# Substitutions in a nanobody against a DUF1292 protein

The target was a DUF1292 domain-containing protein from Negativicutes.

Target sequence: MKVRYIGPNQGVDAFTSNKIYAVVGVKVPWIKIIDDSGEDYVYLINEPRLLDSEVSGKFEIVEDDENGTLKKAFDEAKKWANPN

Starting nanobody, numbered sequentially along the chain: QVQLQESGGGLVQAGGSLRLSCAASGRTDGIALMGWFRQAPGKEREFVATIIWSTGRTYYTDSVKGRFTISRDNAKNTVYLQMNSLKPDDTAVYYCAASLIFRFRIGGSDPDQYWGQGTQVTVSS

In silico complex, binder last:
Amino acid sequence: MKVRYIGPNQGVDAFTSNKIYAVVGVKVPWIKIIDDSGEDYVYLINEPRLLDSEVSGKFEIVEDDENGTLKKAFDEAKKWANPN
Amino acid sequence: QVQLQESGGGLVQAGGSLRLSCAASGRTDGIALMGWFRQAPGKEREFVATIIWSTGRTYYTDSVKGRFTISRDNAKNTVYLQMNSLKPDDTAVYYCAASLIFRFRIGGSDPDQYWGQGTQVTVSS
């Protein structure tokens, strides 16, 4: 499973604009990604940023698994962004 | 350095309520996220709820949504977990967590994240 990060660069060790990242797990609201540090971290699917002062980017699905795991998780996360 | 102290755990009957508290002390001015995780015997630590410190926006795992409410008191650097309609499956050690950045490493260490010692919650049928 892979996502593209769309948005401003996040620090020196989190996300680079337009870079593709491996997804190693997902459990809403969290997505587990091998980020620019080379380590696995969980990020909020709806608010991918490193610092509170930074503008969040977003993730775009590049590669999903045969069960649509990322698609299902991203659809569920949208309900949290728009709770009503 | 941030120290986290949980309180409010205990034994409760199914359908009952408990309120957990987590007080943060030390260098707390940089906290970005606080939240609760739990671990039942023989299981991995799992996410329960988190609150974004600057905005108060909250997120919950599905199994607690509508029953648990996370809240904060900025003046006390304290986060709360109000647990209603408790079920035996909610039995676990509940850990407070804090992060200085908008990421976590579950099951590992990170210099920007801190864990409390845990508080036992037991829900009897």

All structures and binding outcomes here were computed, and none was measured.

1. The first candidate, L33I with F102N, was set against the template (the best design so far, initially the starting nanobody), and its predicted binding was far inferior. No reliable pose emerged. In CDR3, F102 had lain against target L44, R49, L50 and D52, with a backbone hydrogen bond to L50, while L33 in CDR1 only grazed the target. Losing the ring was the likelier cause, though neither substitution was tested alone.

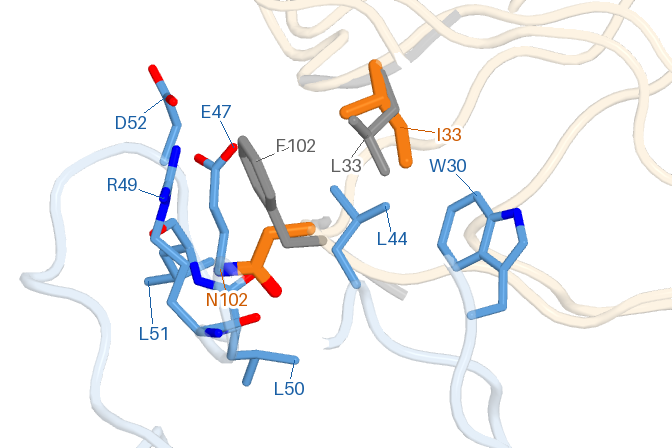
F102N and L33I laid onto the template's pose near target W30, L44 and L50, with old side chains gray, new ones orange and target residues blue. The close-ups each come from a single predicted structure, whose polar contacts are dashed; a bond that most other predictions lack is treated as absent in the text.

2. Taken on its own, F104Y appeared neutral for predicted binding, and the template stayed. Like phenylalanine, this CDR3 tyrosine rested on target W30 and hydrogen-bonded to V42, backbone to backbone. Its hydroxyl found no partner.

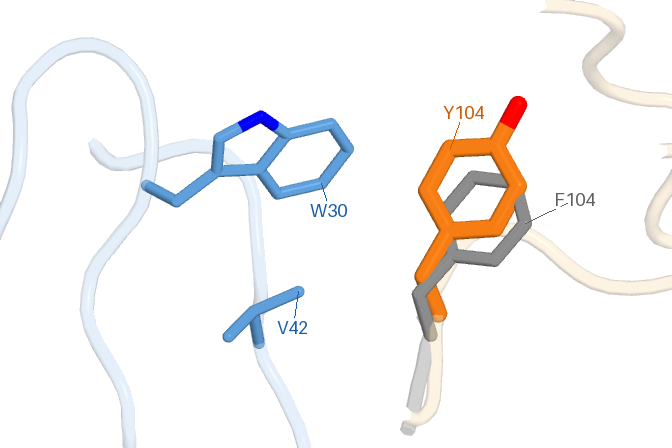
F104Y beside target W30 and V42.

3. I52Y with S54F made for a much worse predicted binder, with no dependable pose. In CDR2, S54 had hydrogen-bonded to target D52, and I52 had brushed the surface nearby. Phenylalanine could not supply that bond, and two new rings may have crowded the site.

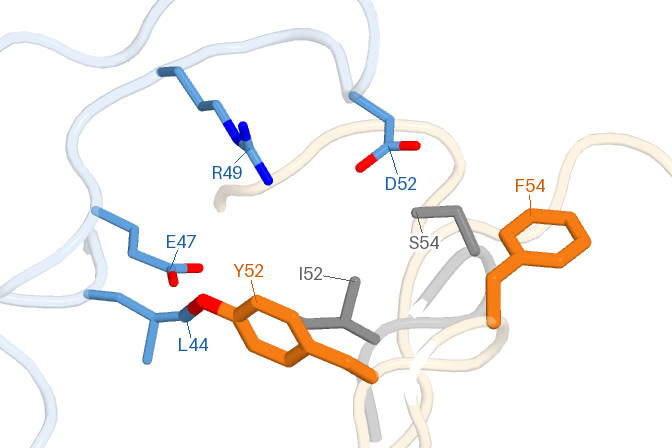
I52Y and S54F near target L44, E47, R49 and D52.

4. The Y59W candidate was predicted to associate with the target less readily than the template did. Tryptophan kept this CDR2 position's packing on target P29, L44 and W80 and reached A81, but lost the hydrogen bond to E47. The salt bridge from framework E46 to target K27 also disappeared, suggesting that the larger ring shifted the fit.

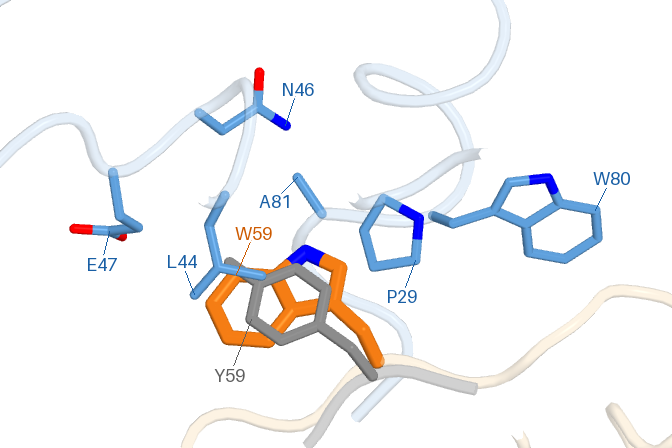
Y59W among target P29, L44, E47, W80 and A81.

5. In this binder, F104P sharply reduced predicted binding and left no credible pose. Proline removed the ring that met target W30. It also lacks a backbone NH, so it probably disrupted pairing with the target strand at V42.

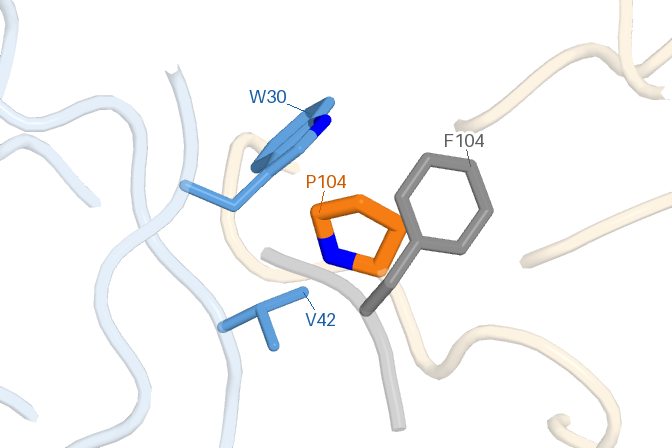
F104P with target W30 and V42.

6. With R103I, predicted affinity fell far below the template's, and the complex could not be modelled reliably. This CDR3 arginine had formed salt bridges with target D13 and D35, hydrogen-bonded to Y43 and the D13 backbone, and packed on Y41, Y43 and L50. Isoleucine offered neither the reach nor the charge for this acidic, aromatic site.

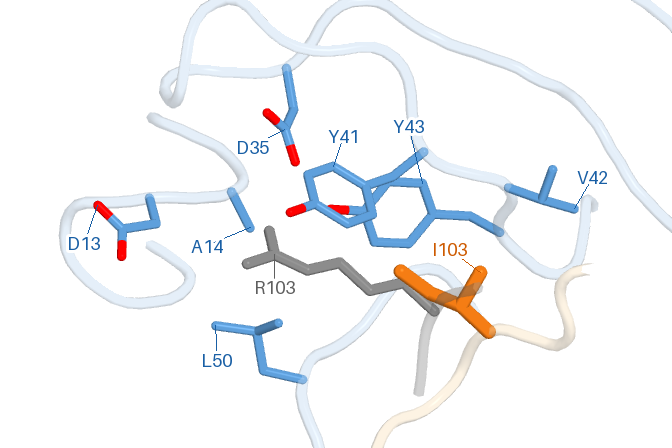
R103I near target D13, D35, Y41, Y43 and L50.

7. The candidate carrying R105Y and I106D was compared with the template, and its computed binding was far poorer, with no settled pose. In CDR3, R105 had formed salt bridges with target E39 and D40, and I106 had covered V42. Removing a positive charge and adding a negative one plausibly suited this acidic stretch badly.

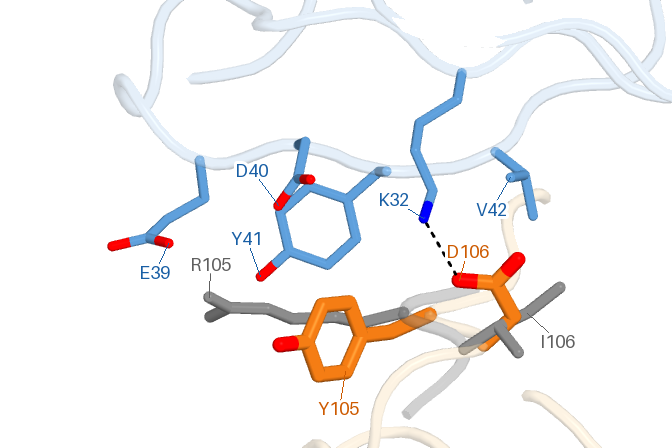
R105Y and I106D near target E39, D40, Y41 and V42.

8. Taken together, R57S and D110N appeared to leave predicted binding about level, and neither was kept. In CDR2, serine gave up R57's salt bridge to target E47 and hydrogen bond to the W80 backbone. In CDR3, N110 only skimmed target Y41, to which D110 had hydrogen-bonded. R103 also lost its bond to target Y43. New contacts may have compensated: binder I52 met target L44, and R105 bonded to the target's D40 backbone.

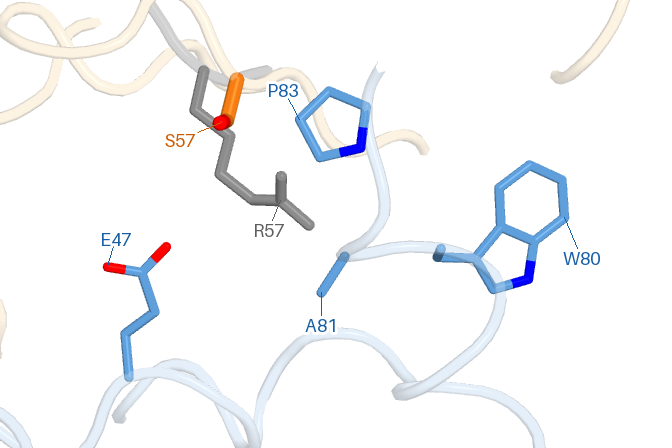
R57S near target E47, W80 and A81.

9. Y59E with F102K made for a far weaker binder in the prediction, without a trustworthy pose. Both rings had packed on target L44, and Y59 also on P29 and W80. Charged replacements probably suited these nonpolar surfaces poorly, with glutamate also facing target E47.

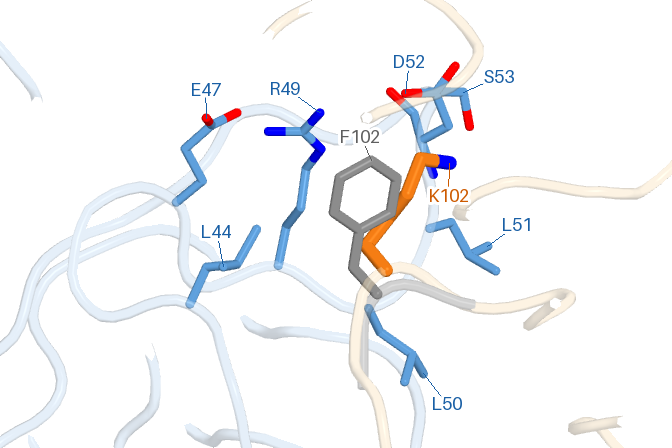
F102K laid onto the template's pose near target L44, R49, L50 and D52.

10. The candidate with L33S and R103I was expected to associate much less readily than the template, and no clear pose was found. R103I alone had already had this effect, presumably by dismantling the network around target D13 and D35, so little could be learned about L33S.

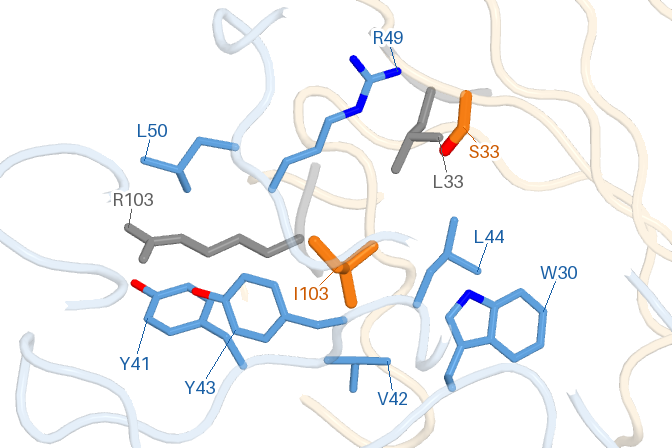
R103I and L33S near target W30, Y41, Y43 and L44.

11. I106D reduced predicted binding. Aspartate gained a salt bridge with target K32 but gave up isoleucine's packing on V42. Binder F104 now touched V42 and R57 bonded to the target's A81 backbone, yet the gains apparently did not repay the lost hydrophobic contact. The drop was smaller than in candidate 7, suggesting that R105Y had added to that loss.

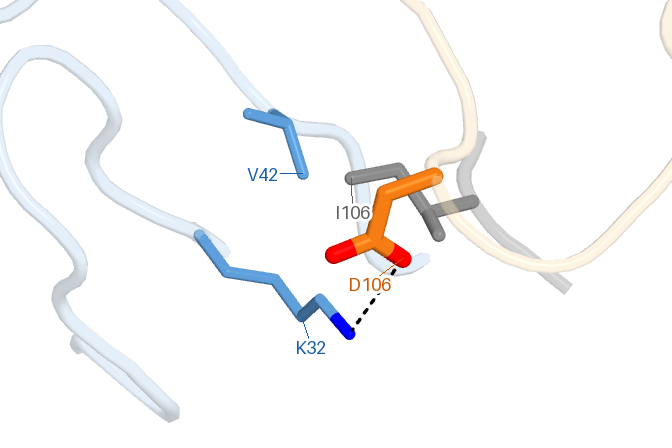
I106D beside target K32 and V42.

12. With Y59S and R103L, predicted affinity was greatly lowered, and the pose became uncertain. Serine was too small to span target P29, L44 and W80, and leucine could not form salt bridges with D13 and D35. Either loss might have sufficed.

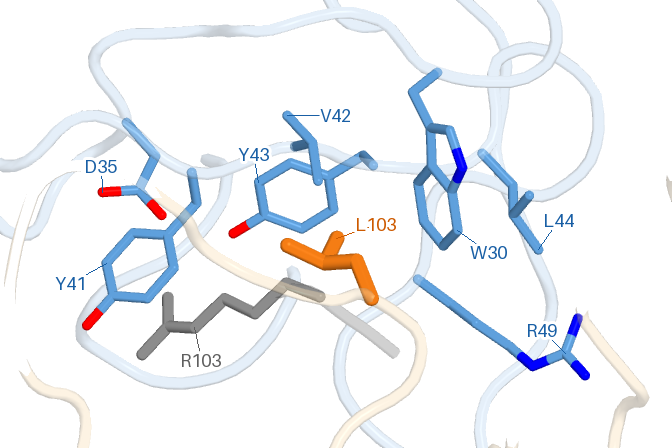
R103L laid onto the template's pose near target D35, Y41 and Y43.

13. The candidate combining I101N and D110S was set against the template, and its predicted binding was superior, so it became the new template. The contacts of these CDR3 positions did not explain the gain: N101 still packed on target L50, and S110 still touched and hydrogen-bonded to Y41. Shedding a negative charge near an acidic surface may have helped, but the pair containing D110N had been neutral, and neither substitution was isolated.

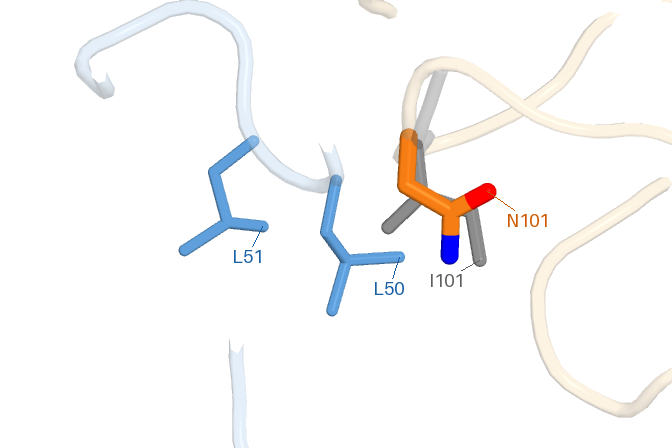
I101N beside target L50 and L51.

14. Taken on its own in the new template, F104Y appeared to favor predicted binding and was carried forward. Tyrosine kept the packing on target W30 and the backbone bond to V42, while binder F102 gained contact with target E47. The same substitution had been neutral in candidate 2, so its benefit seemed to depend on the surrounding sequence.

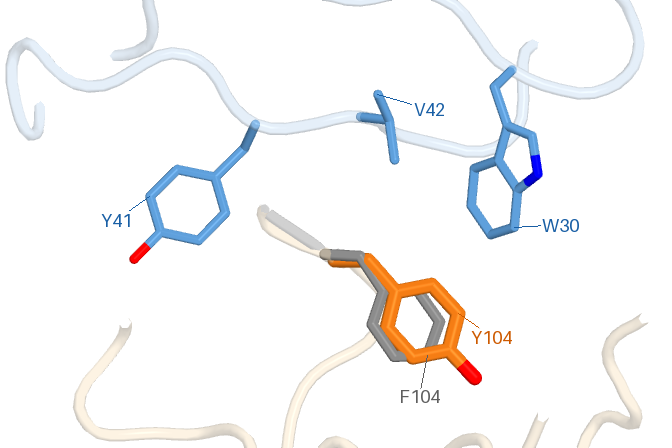
F104Y with target W30, Y41 and V42.

15. Y59F with F102M made for a better predicted binder, which became the template. F59 lost the hydrogen bond to target E47 but still packed on P29, L44 and W80. M102 left target L44 and E47, packed on R49, L50 and D52, and kept the backbone bond to L50. Flexible methionine may have fitted that loop better, though the credit could not be divided.

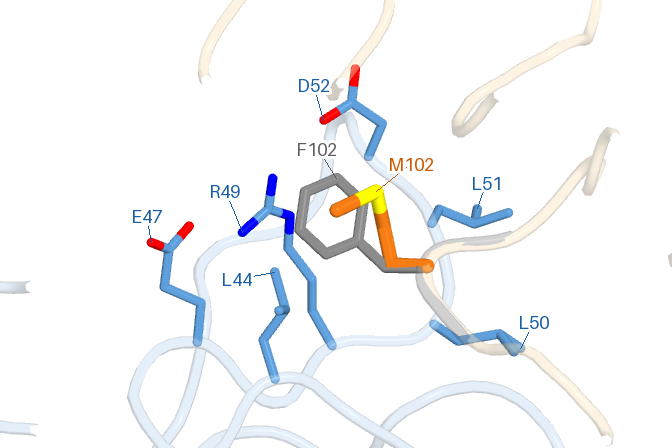
F102M near target L44, E47, R49, L50 and D52.

16. The candidate with R103N and Y104L was predicted to associate far less readily than the template, with no convincing pose. Short, neutral asparagine could not reproduce the salt bridges to target D13 and D35, and leucine removed the aromatic partner of W30. Both may have contributed.

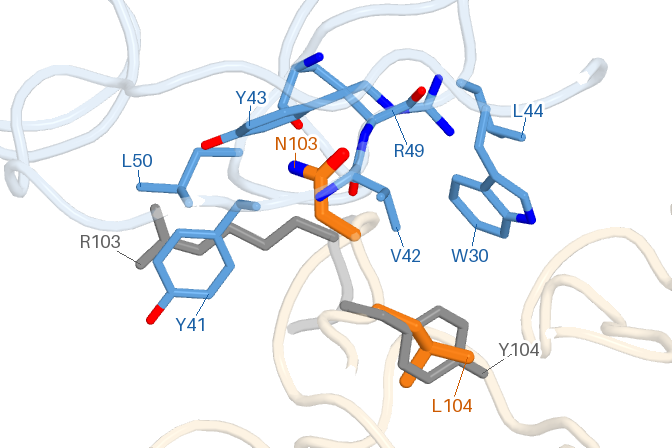
R103N and Y104L laid onto the template's pose near target W30, Y41, V42 and Y43.

17. In this binder, N101P with M102G severely reduced predicted binding, and no pose was well supported. Glycine removed the side chain lying on target R49, L50 and D52. A rigid proline beside a flexible glycine may also have disturbed the backbone bond to L50.

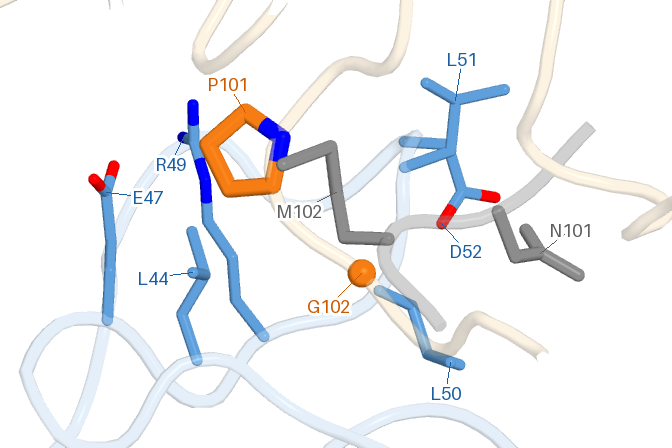
N101P and M102G near target R49, L50 and D52.

18. With Y104A, predicted affinity was much lower than the template's. The backbone bond to target V42 survived, and R105 gained one to the target's D40 backbone, but the packing on W30 vanished. This pointed to the ring itself as important, beyond the backbone pairing.

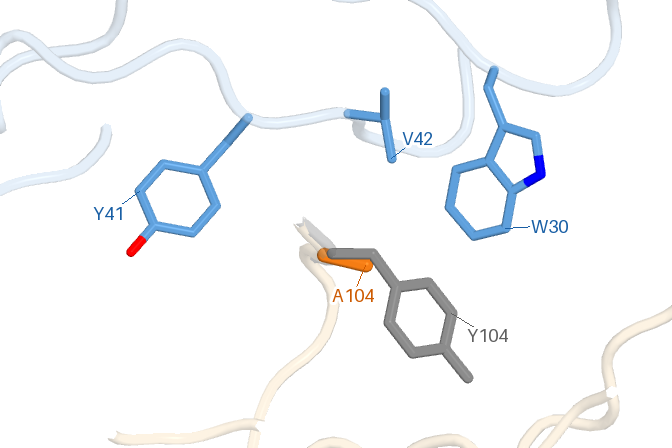
Y104A with target W30, Y41 and V42.

The best design overall was candidate 15, carrying Y59F, I101N, F102M, F104Y and D110S. It had a confidently modelled interface and was predicted to bind far better than the starting nanobody.

Final sequence: QVQLQESGGGLVQAGGSLRLSCAASGRTDGIALMGWFRQAPGKEREFVATIIWSTGRTFYTDSVKGRFTISRDNAKNTVYLQMNSLKPDDTAVYYCAASLNMRYRIGGSSPDQYWGQGTQVTVSS

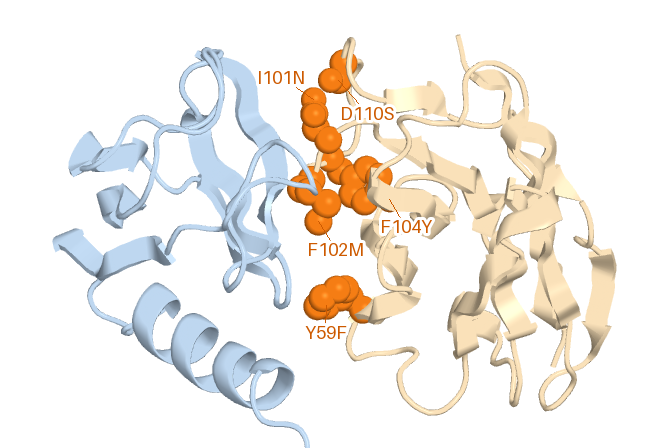
The whole final complex, with the target pale blue, the binder pale orange and the side chains that differ from the start as orange spheres.

The predictions favored a binder anchored by CDR3, with backbone hydrogen bonds from positions 102 and 104 to target L50 and V42. They favored a sizeable nonpolar side chain such as methionine at 102, arginine at 103 for target D13 and D35, and an aromatic ring at 104 against target W30. Arginine at 105 suited target E39 and D40, and isoleucine at 106 covered V42. In CDR2, phenylalanine or tyrosine at 59 fitted target P29, L44 and W80, while positions 101 and 110 in CDR3 accepted small, neutral polar residues.

The predictions disfavored replacing binder R103, putting alanine or proline at 104, enlarging 59 to tryptophan, and trading the packing at 106 for a salt bridge. On the weaker evidence of paired substitutions, they also disfavored bulky rings at 52 and 54, and small or charged residues at 59 and 102.